The target was a putative N-acetylmuramoyl-L-alanine amidase from Selenomonadales, or possibly one domain of it. Its binding site comprised a helix and the surrounding loops, and the binder was a 65-residue minibinder.

Target sequence: MVHIIETNLNFASMLARDSTRRLIIHHTGGSAGDDFSAKELHIIHGGQGWAGIGYHLVIRKDGSVERGRPIWARGAHSVSGNHDSIGIHVCGNFELEETPIAQVESLFGVCADLCRQYGLAPADIIGHRDQDATACPGQELYALLPQIRKQVQQN

Starting binder: QDDAYADDVLGNFSTEEILEVMLRFAISEYEENKEKGKMTEEEAIAMLLSMLENFLRNRRFPLRQ

Structure prediction before any mutation:
Amino acid sequence: MVHIIETNLNFASMLARDSTRRLIIHHTGGSAGDDFSAKELHIIHGGQGWAGIGYHLVIRKDGSVERGRPIWARGAHSVSGNHDSIGIHVCGNFELEETPIAQVESLFGVCADLCRQYGLAPADIIGHRDQDATACPGQELYALLPQIRKQVQQN
Amino acid sequence: QDDAYADDVLGNFSTEEILEVMLRFAISEYEENKEKGKMTEEEAIAMLLSMLENFLRNRRFPLRQ
């Protein structure tokens, strides 16, 4: 069971998610090595006019998992997927850097737990680019998703 | 929906903290996107100013504080 660090963030009114059919994996983009916390992403998304951080979970460069948006809420992380997915943000720019082992292990643990909790299949773990027109979550992290799915299937 | 924020979304953060994070984000976005020819300096500044405008509209600002 992956430990989630609770963040006590304030949100404007949000809609409940319609269903949970997918886990959508994101990265930050930006500079290589960026390690924005859930609190910092909340400031950024709040500054952009959203109810608060749009991702449900944030995986820091050291592998720590932080709570973002409440798990029941509709996200603000995928134009076409917000209504039926959980958004998982992995800090970094995976067009520019490798994904540290700590982040890979935490991503696997988060995905395994959520697939079990919501009755999802490994195939339901997708990159943002599988849902919308984007390069997110970056090629290096995207290329790891088949191995994550295989490990979730064997778990 | 914004001014119905009974709970100030950014109310737990100091102004300095908010500005520092917004600036760091804008710089990070600019650095990534200028190499691809996707963002000019003017566009990065406009993004930062838009975020600051949203913050100021939604933050109670004490008079003479």

The target helix offered nonpolar I43 and I44 beside K39, E40 and H42. The binder met this surface with its N-terminal loop and two helices. All structures and binding effects were computed rather than measured. Each mutant was built from, and compared with, the best design so far, called the baseline.

## Mutant 1: N12Q+E32A

The N12Q+E32A mutant probably bound the target better, according to the prediction. In the binder loop, N12 had only grazed target N10, whereas the longer glutamine hydrogen-bonded to the backbone of target N8 and N10 and lay against L9 and N10. In the first helix, A32 gave up hydrogen bonds to target G30 and N93 but still touched G30. Glutamine's reach offered a plausible explanation, though neither replacement was tested alone. Both were carried forward.

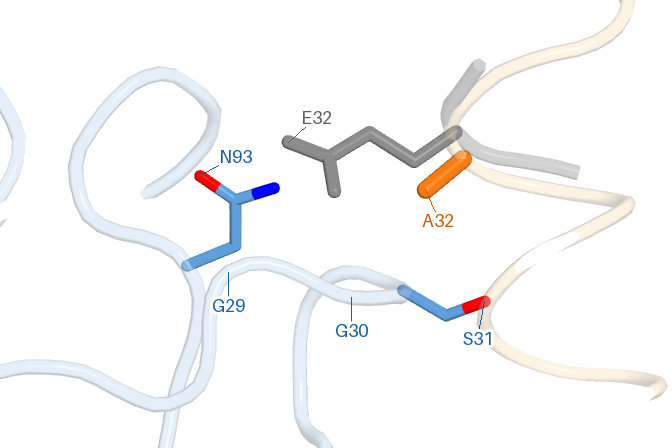
E32A beside target G29, G30, S31 and N93, with the old side chain gray, the new one orange and target residues blue. The close-ups each come from a single predicted structure, whose polar contacts are dashed; the text counts only contacts that most of the models share.

## Mutant 2: V9N+M51H

Predicted binding deteriorated after V9N+M51H. Asparagine in the binder loop added hydrogen bonds to the backbone of target W50 and A51 but lost valine's packing against A12 and H42. In the second helix, histidine kept methionine's contact with target Q48 but not with I44 or G47. The new polar bonds apparently could not repay the lost packing, and the pair was dropped.

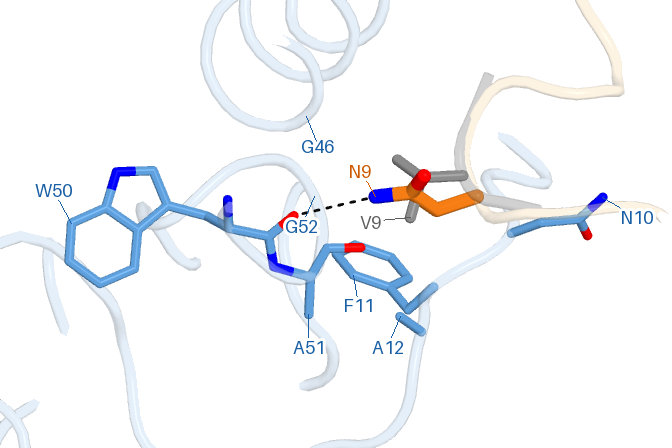
V9N near target F11, A12, W50 and A51.

## Mutant 3: L52V

The L52V mutant kept its predicted affinity. Neither side chain at this second-helix position made lasting contact with the target, so shortening it probably mattered little. The baseline retained leucine.

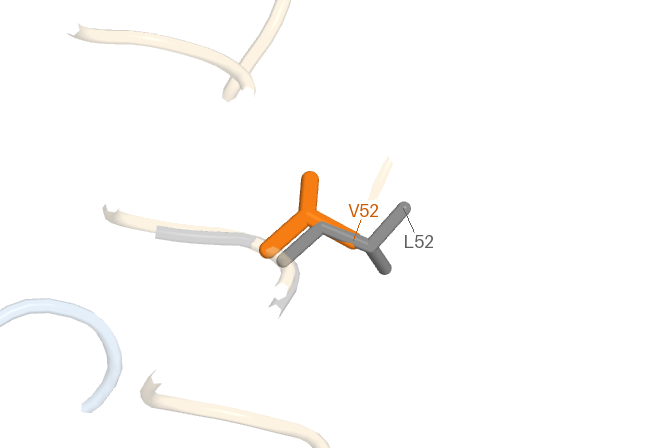
L52V, with no target residue near enough to draw.

## Mutant 4: R24W+E31A+M51N+N54L

For R24W+E31A+M51N+N54L, modelled affinity fell below the baseline. In the first helix, tryptophan covered target F36 and E40 but could not form arginine's salt bridge to E40, and alanine lost a hydrogen bond to target S31. In the second, N51 let go of the target, while L54 exchanged a hydrogen bond to the backbone of target G47 for packing against Q48. Any of these losses could have contributed, and the set was discarded.

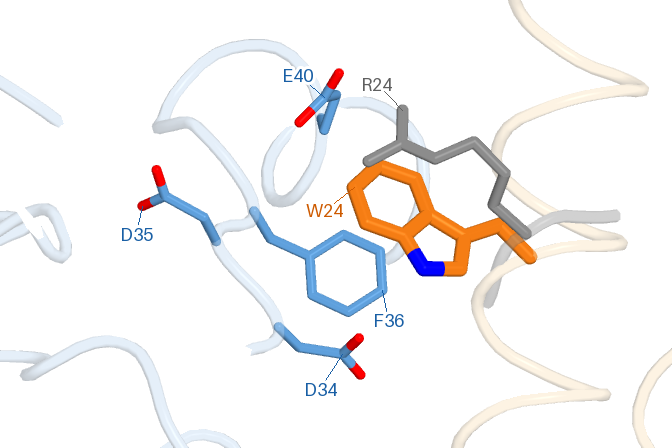
R24W beside target D34, F36 and E40.

## Mutant 5: L10M+Q12F+F13Y+E17A

The prediction classed L10M+Q12F+F13Y+E17A as strongly affinity-reducing. In the baseline, binder loop residues L10 and F13 rested on target I43, binder Q12 bonded to the target backbone, and first-helix E17 formed a salt bridge with target K39. The mutant could not be placed reliably, so its contacts were unknown, although phenylalanine and alanine lacked the groups needed for those polar bonds. The baseline stood.

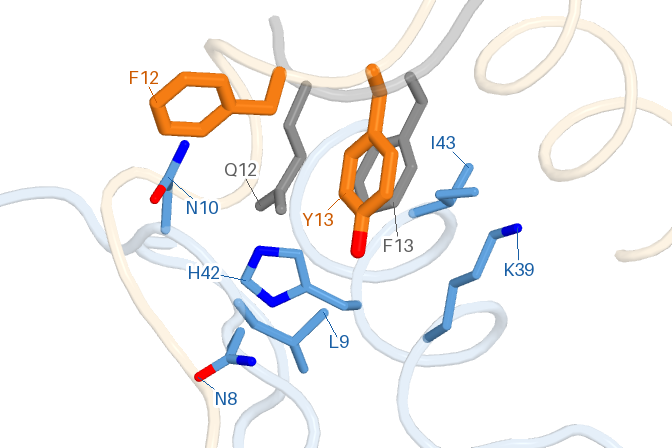
F13Y and Q12F, laid onto the earlier design's pose, near target N8, N10, K39, H42 and I43.

## Mutant 6: E29Q

The computed effect of E29Q was favorable for binding. This first-helix residue only brushed target G29 and G30, and as glutamine it also brushed T28. Elsewhere, binder F25 gained contact with target F36, binder M51 lost target I44, and binder E20 approached the like-charged target E40. These contacts did not clearly explain the gain, though a neutral amide may have been easier to accommodate beside the loop than a charge. E29Q joined the baseline.

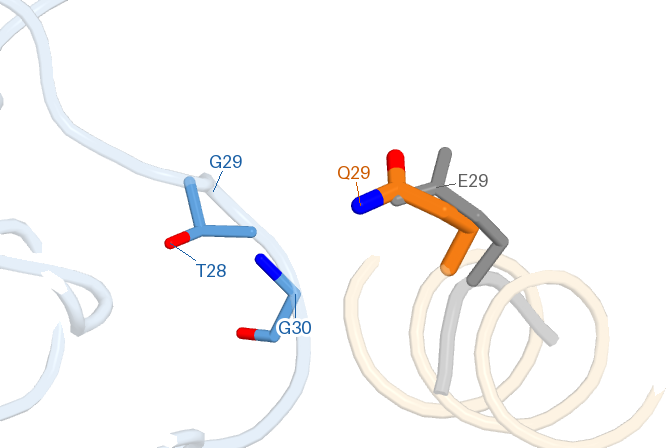
E29Q beside target T28, G29 and G30.

## Mutant 7: V9A+T15V+F25Y+I27L

As modelled, V9A+T15V+F25Y+I27L probably bound about as well as the baseline. Alanine lost valine's packing in the loop, but its backbone still hydrogen-bonded to target H42. In the first helix, Y25 lay against target F36 and I44 as phenylalanine had, and positions 15 and 27 remained off the interface. The lost packing was either tolerated or offset, and nothing was adopted.

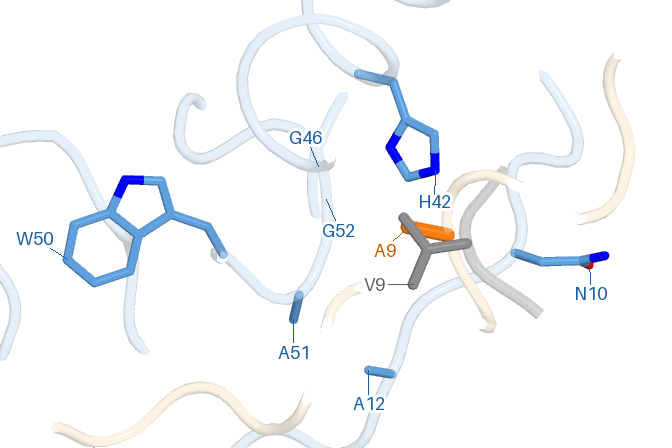
V9A near target A12, H42 and A51.

## Mutant 8: D8Q+I18V+M22T+F25I

Predicted binding deteriorated sharply after D8Q+I18V+M22T+F25I. In the first helix, V18 still reached target I43 and I25 still reached target F36 and I44, but T22 lost methionine's hold on I43. Binder M51 also left target G47 and Q48. Smaller side chains probably covered this nonpolar patch less well, a cost that new loop contacts from binder Q8 and Y5 did not appear to offset. The set was rejected.

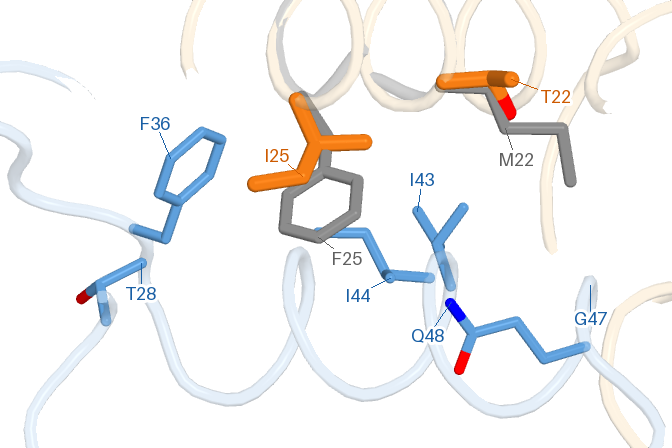
F25I and M22T facing target F36, I43 and I44.

## Mutant 9: D8L+L10F+R24K+S28Q

The D8L+L10F+R24K+S28Q mutant retained its computed affinity. In the binder loop, L8 gained contact with target A12, and F10 took over leucine's place on target I43 and G46. In the first helix, lysine preserved the salt bridge to target E40, while Q28 traded hydrogen bonds to target S31 and D34 for contact with F36. Gains and losses may have cancelled, and the baseline was unchanged.

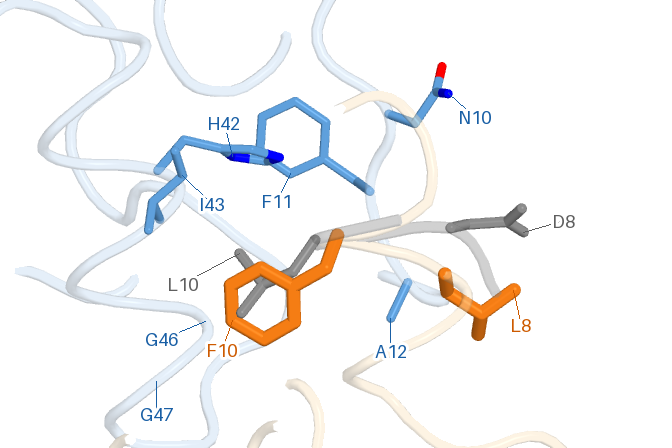
L10F and D8L near target A12, I43 and G46.

## Mutant 10: S28I

With S28I, expected affinity fell relative to the baseline. Serine in the first helix had hydrogen-bonded to target D34 and the backbone of S31. Isoleucine touched target G30, D34 and F36 but could make neither bond. This single replacement suggested that a branched hydrocarbon suited the polar loop less well than a small hydroxyl group, and serine stayed.

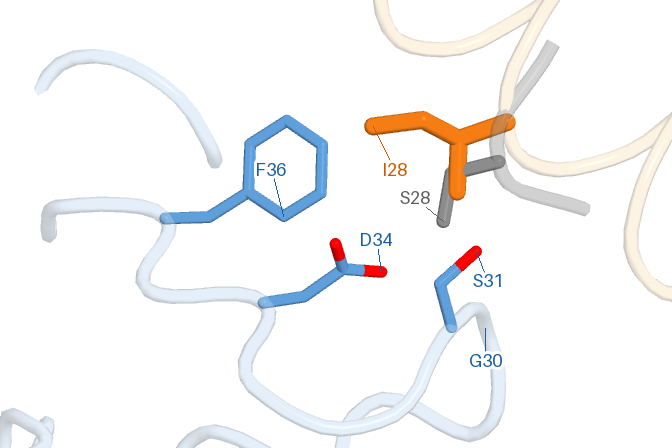
S28I among target G30, S31, D34 and F36.

## Mutant 11: A4G

A4G was classed as affinity-neutral in the prediction. Neither alanine nor glycine at this early loop position engaged the target consistently, so the methyl group seemed dispensable. The replacement was not kept.

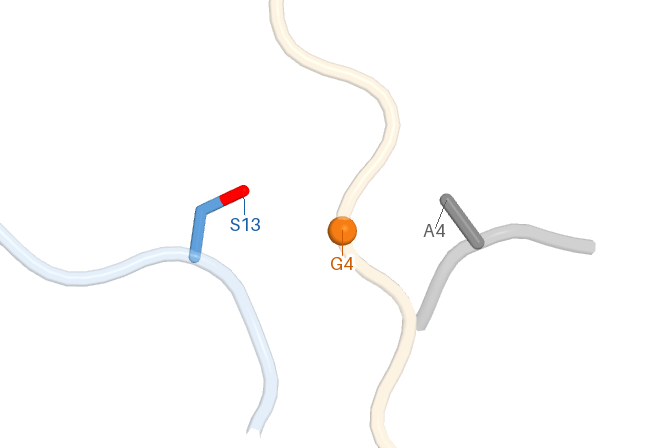
A4G near target S13.

## Mutant 12: L10F+R24Y+F25Y+N58R

L10F+R24Y+F25Y+N58R had a favorable effect on predicted binding. In the second helix, N58 had made no lasting contact, but the longer arginine hydrogen-bonded to the backbone of target G46 and W50. Binder Y24 gave up the salt bridge to target E40, instead bonding to D34 and resting against D34 and F36. Binder F10 and Y25 kept their predecessors' partners, while binder D8, S28 and Q29 gained hydrogen bonds to target N10, S31 and T28, respectively.

L10F and F25Y had each appeared in neutral mutants, making R24Y and N58R the likelier contributors, although none was isolated. All four entered the baseline.

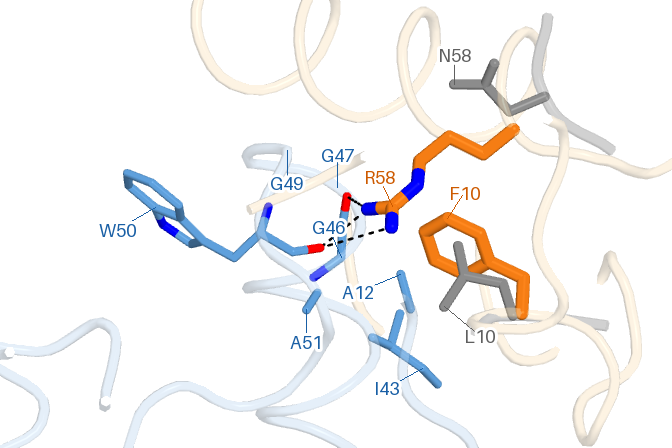
L10F and N58R near target I43, G46 and W50.

## Mutant 13: G11P+Y25F

The G11P+Y25F mutant probably bound worse, by the prediction. Binder F25 touched target F36 and I44 just as tyrosine had, and loop position 11 had no stable contact before or after. Nearby, however, binder D8 lost its bond to target N10, and binder V9 slipped off target F11 and A12. Proline may have forbidden a loop shape that glycine allowed, though a role for the missing hydroxyl could not be excluded. Neither replacement was retained.

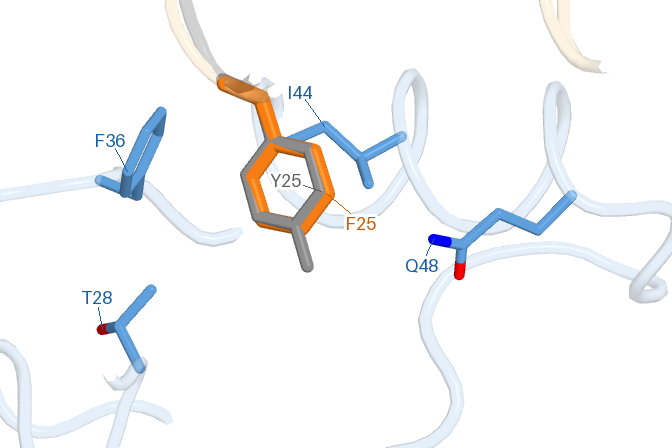
Y25F beside target F36, I44 and Q48.

## Mutant 14: V9A+Y24R+Y25F+E31R

Modelled binding deteriorated after V9A+Y24R+Y25F+E31R. Binder A9 touched only target H42 and, unlike in mutant 7, lost its backbone hydrogen bond to that residue. In the first helix, R24 regained the salt bridge to target E40 but abandoned D34, F25 kept the same partners, and R31 merely skimmed target S31. A looser loop and the loss of binder Y24 were both plausible causes. The baseline remained in place.

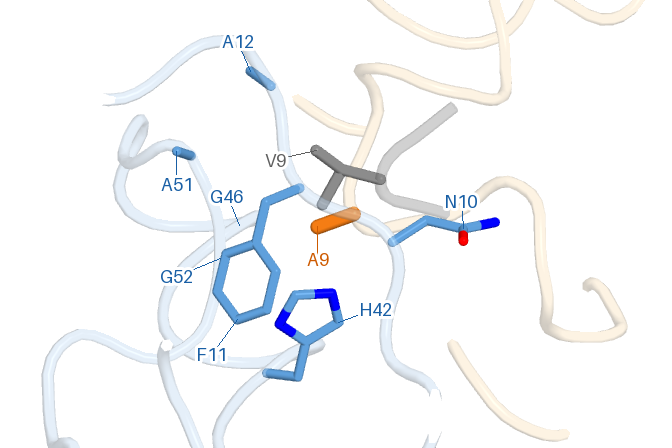
V9A near target F11, A12 and H42.

## Mutant 15: V9P+F13Y

The V9P+F13Y mutant lost predicted affinity. In the binder loop, Y13 preserved the ring's contacts with target K39, H42 and I43. Proline lay against target N10, F11 and A12, but both valine's packing against H42 and its backbone hydrogen bond disappeared. Proline's constrained backbone, which lacks an amide hydrogen, may have been responsible. The pair was set aside.

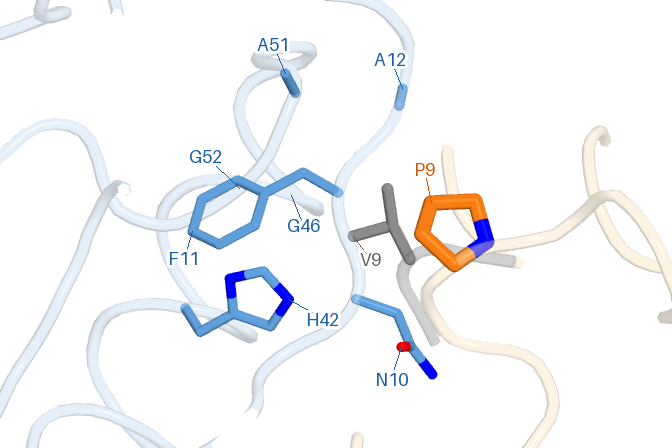
V9P near target N10, F11, A12 and H42.

## Mutant 16: V9P

For V9P alone, computed affinity fell far below the baseline. Proline again lost the bond to target H42, while binder D8 parted from target N10 and binder F10 from target I43. This isolated proline as harmful, probably through rearrangement of the loop. The milder loss in mutant 15 suggested that F13Y had cushioned the damage in that setting. Valine stayed.

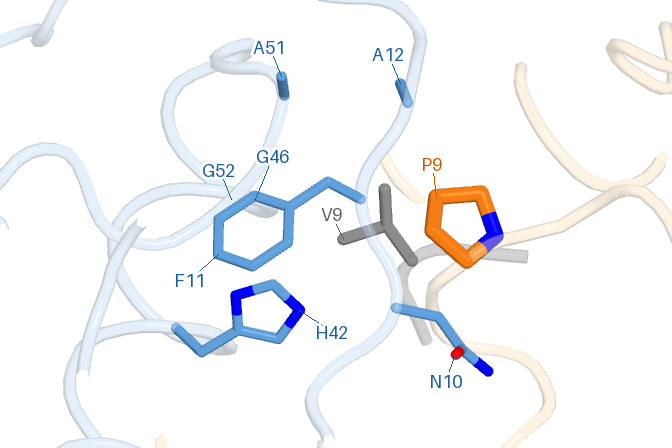
V9P among target F11, A12, H42 and G52.

## Mutant 17: D7E+V9E+E31I+A32P

D7E+V9E+E31I+A32P was predicted to be strongly affinity-reducing. In the binder loop, E7 lost contact with target A12, and E9 touched only target H42, without the backbone hydrogen bond. In the first helix, I31 stayed off the target, while P32 met target G30 and S31. A charge in valine's packed position and a proline within a helix could each have been costly. None was carried forward.

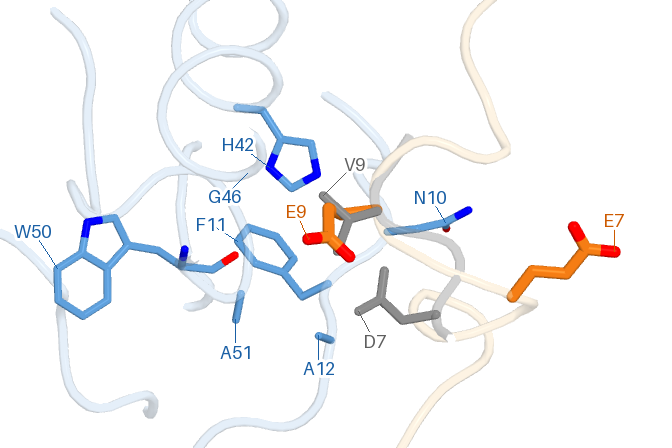
V9E and D7E near target F11, A12 and H42.

## The resulting design

The best design was mutant 12, which carried L10F+N12Q+R24Y+F25Y+E29Q+E32A+N58R relative to the starting binder and was predicted to bind far better than it, with a confidently modelled interface.

Final binder: QDDAYADDVFGQFSTEEILEVMLYYAISQYEANKEKGKMTEEEAIAMLLSMLENFLRRRRFPLRQ

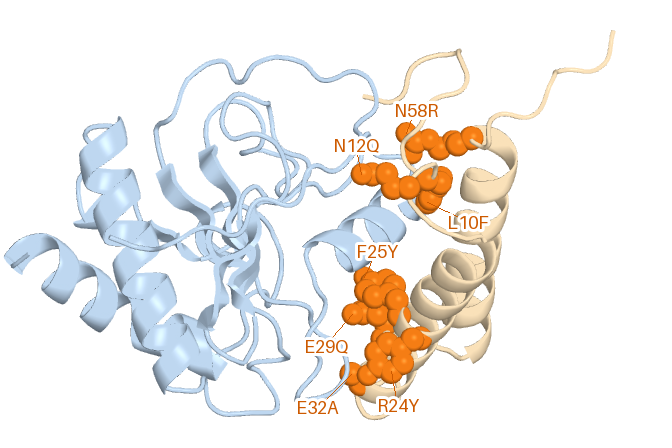
The final complex, with the target pale blue, the binder pale orange and side chains that differ from the start as orange spheres.

## What the predictions favored

The predictions favored nonpolar cover for the target helix. Binder F10, F13, I18, V21 and M22 surrounded target I43, while aromatic rings at binder positions 24 and 25 covered target F36. Binder V9 appeared to anchor the loop through compact packing and a backbone hydrogen bond to target H42.

Around this center, the favored design placed polar groups within reach of the target's loops: long donors at binder Q12 and R58 for backbone atoms, hydroxyls at binder Y24 and S28 for target D34, and a neutral amide rather than an acid at binder position 29. Binder E17 paired with target K39, and binder M51 and N54 held the end of the target helix near G47. Only E29Q was shown to improve predicted binding by itself, as the other gains came in groups.

The predictions argued most directly against proline at binder position 9 and isoleucine at 28. With less certainty, because the replacements came together, they also disfavored polar or charged residues at 9 and 51, proline at 11 or 32, removal of the polar groups at 12 and 17, and smaller side chains over target I43 and I44.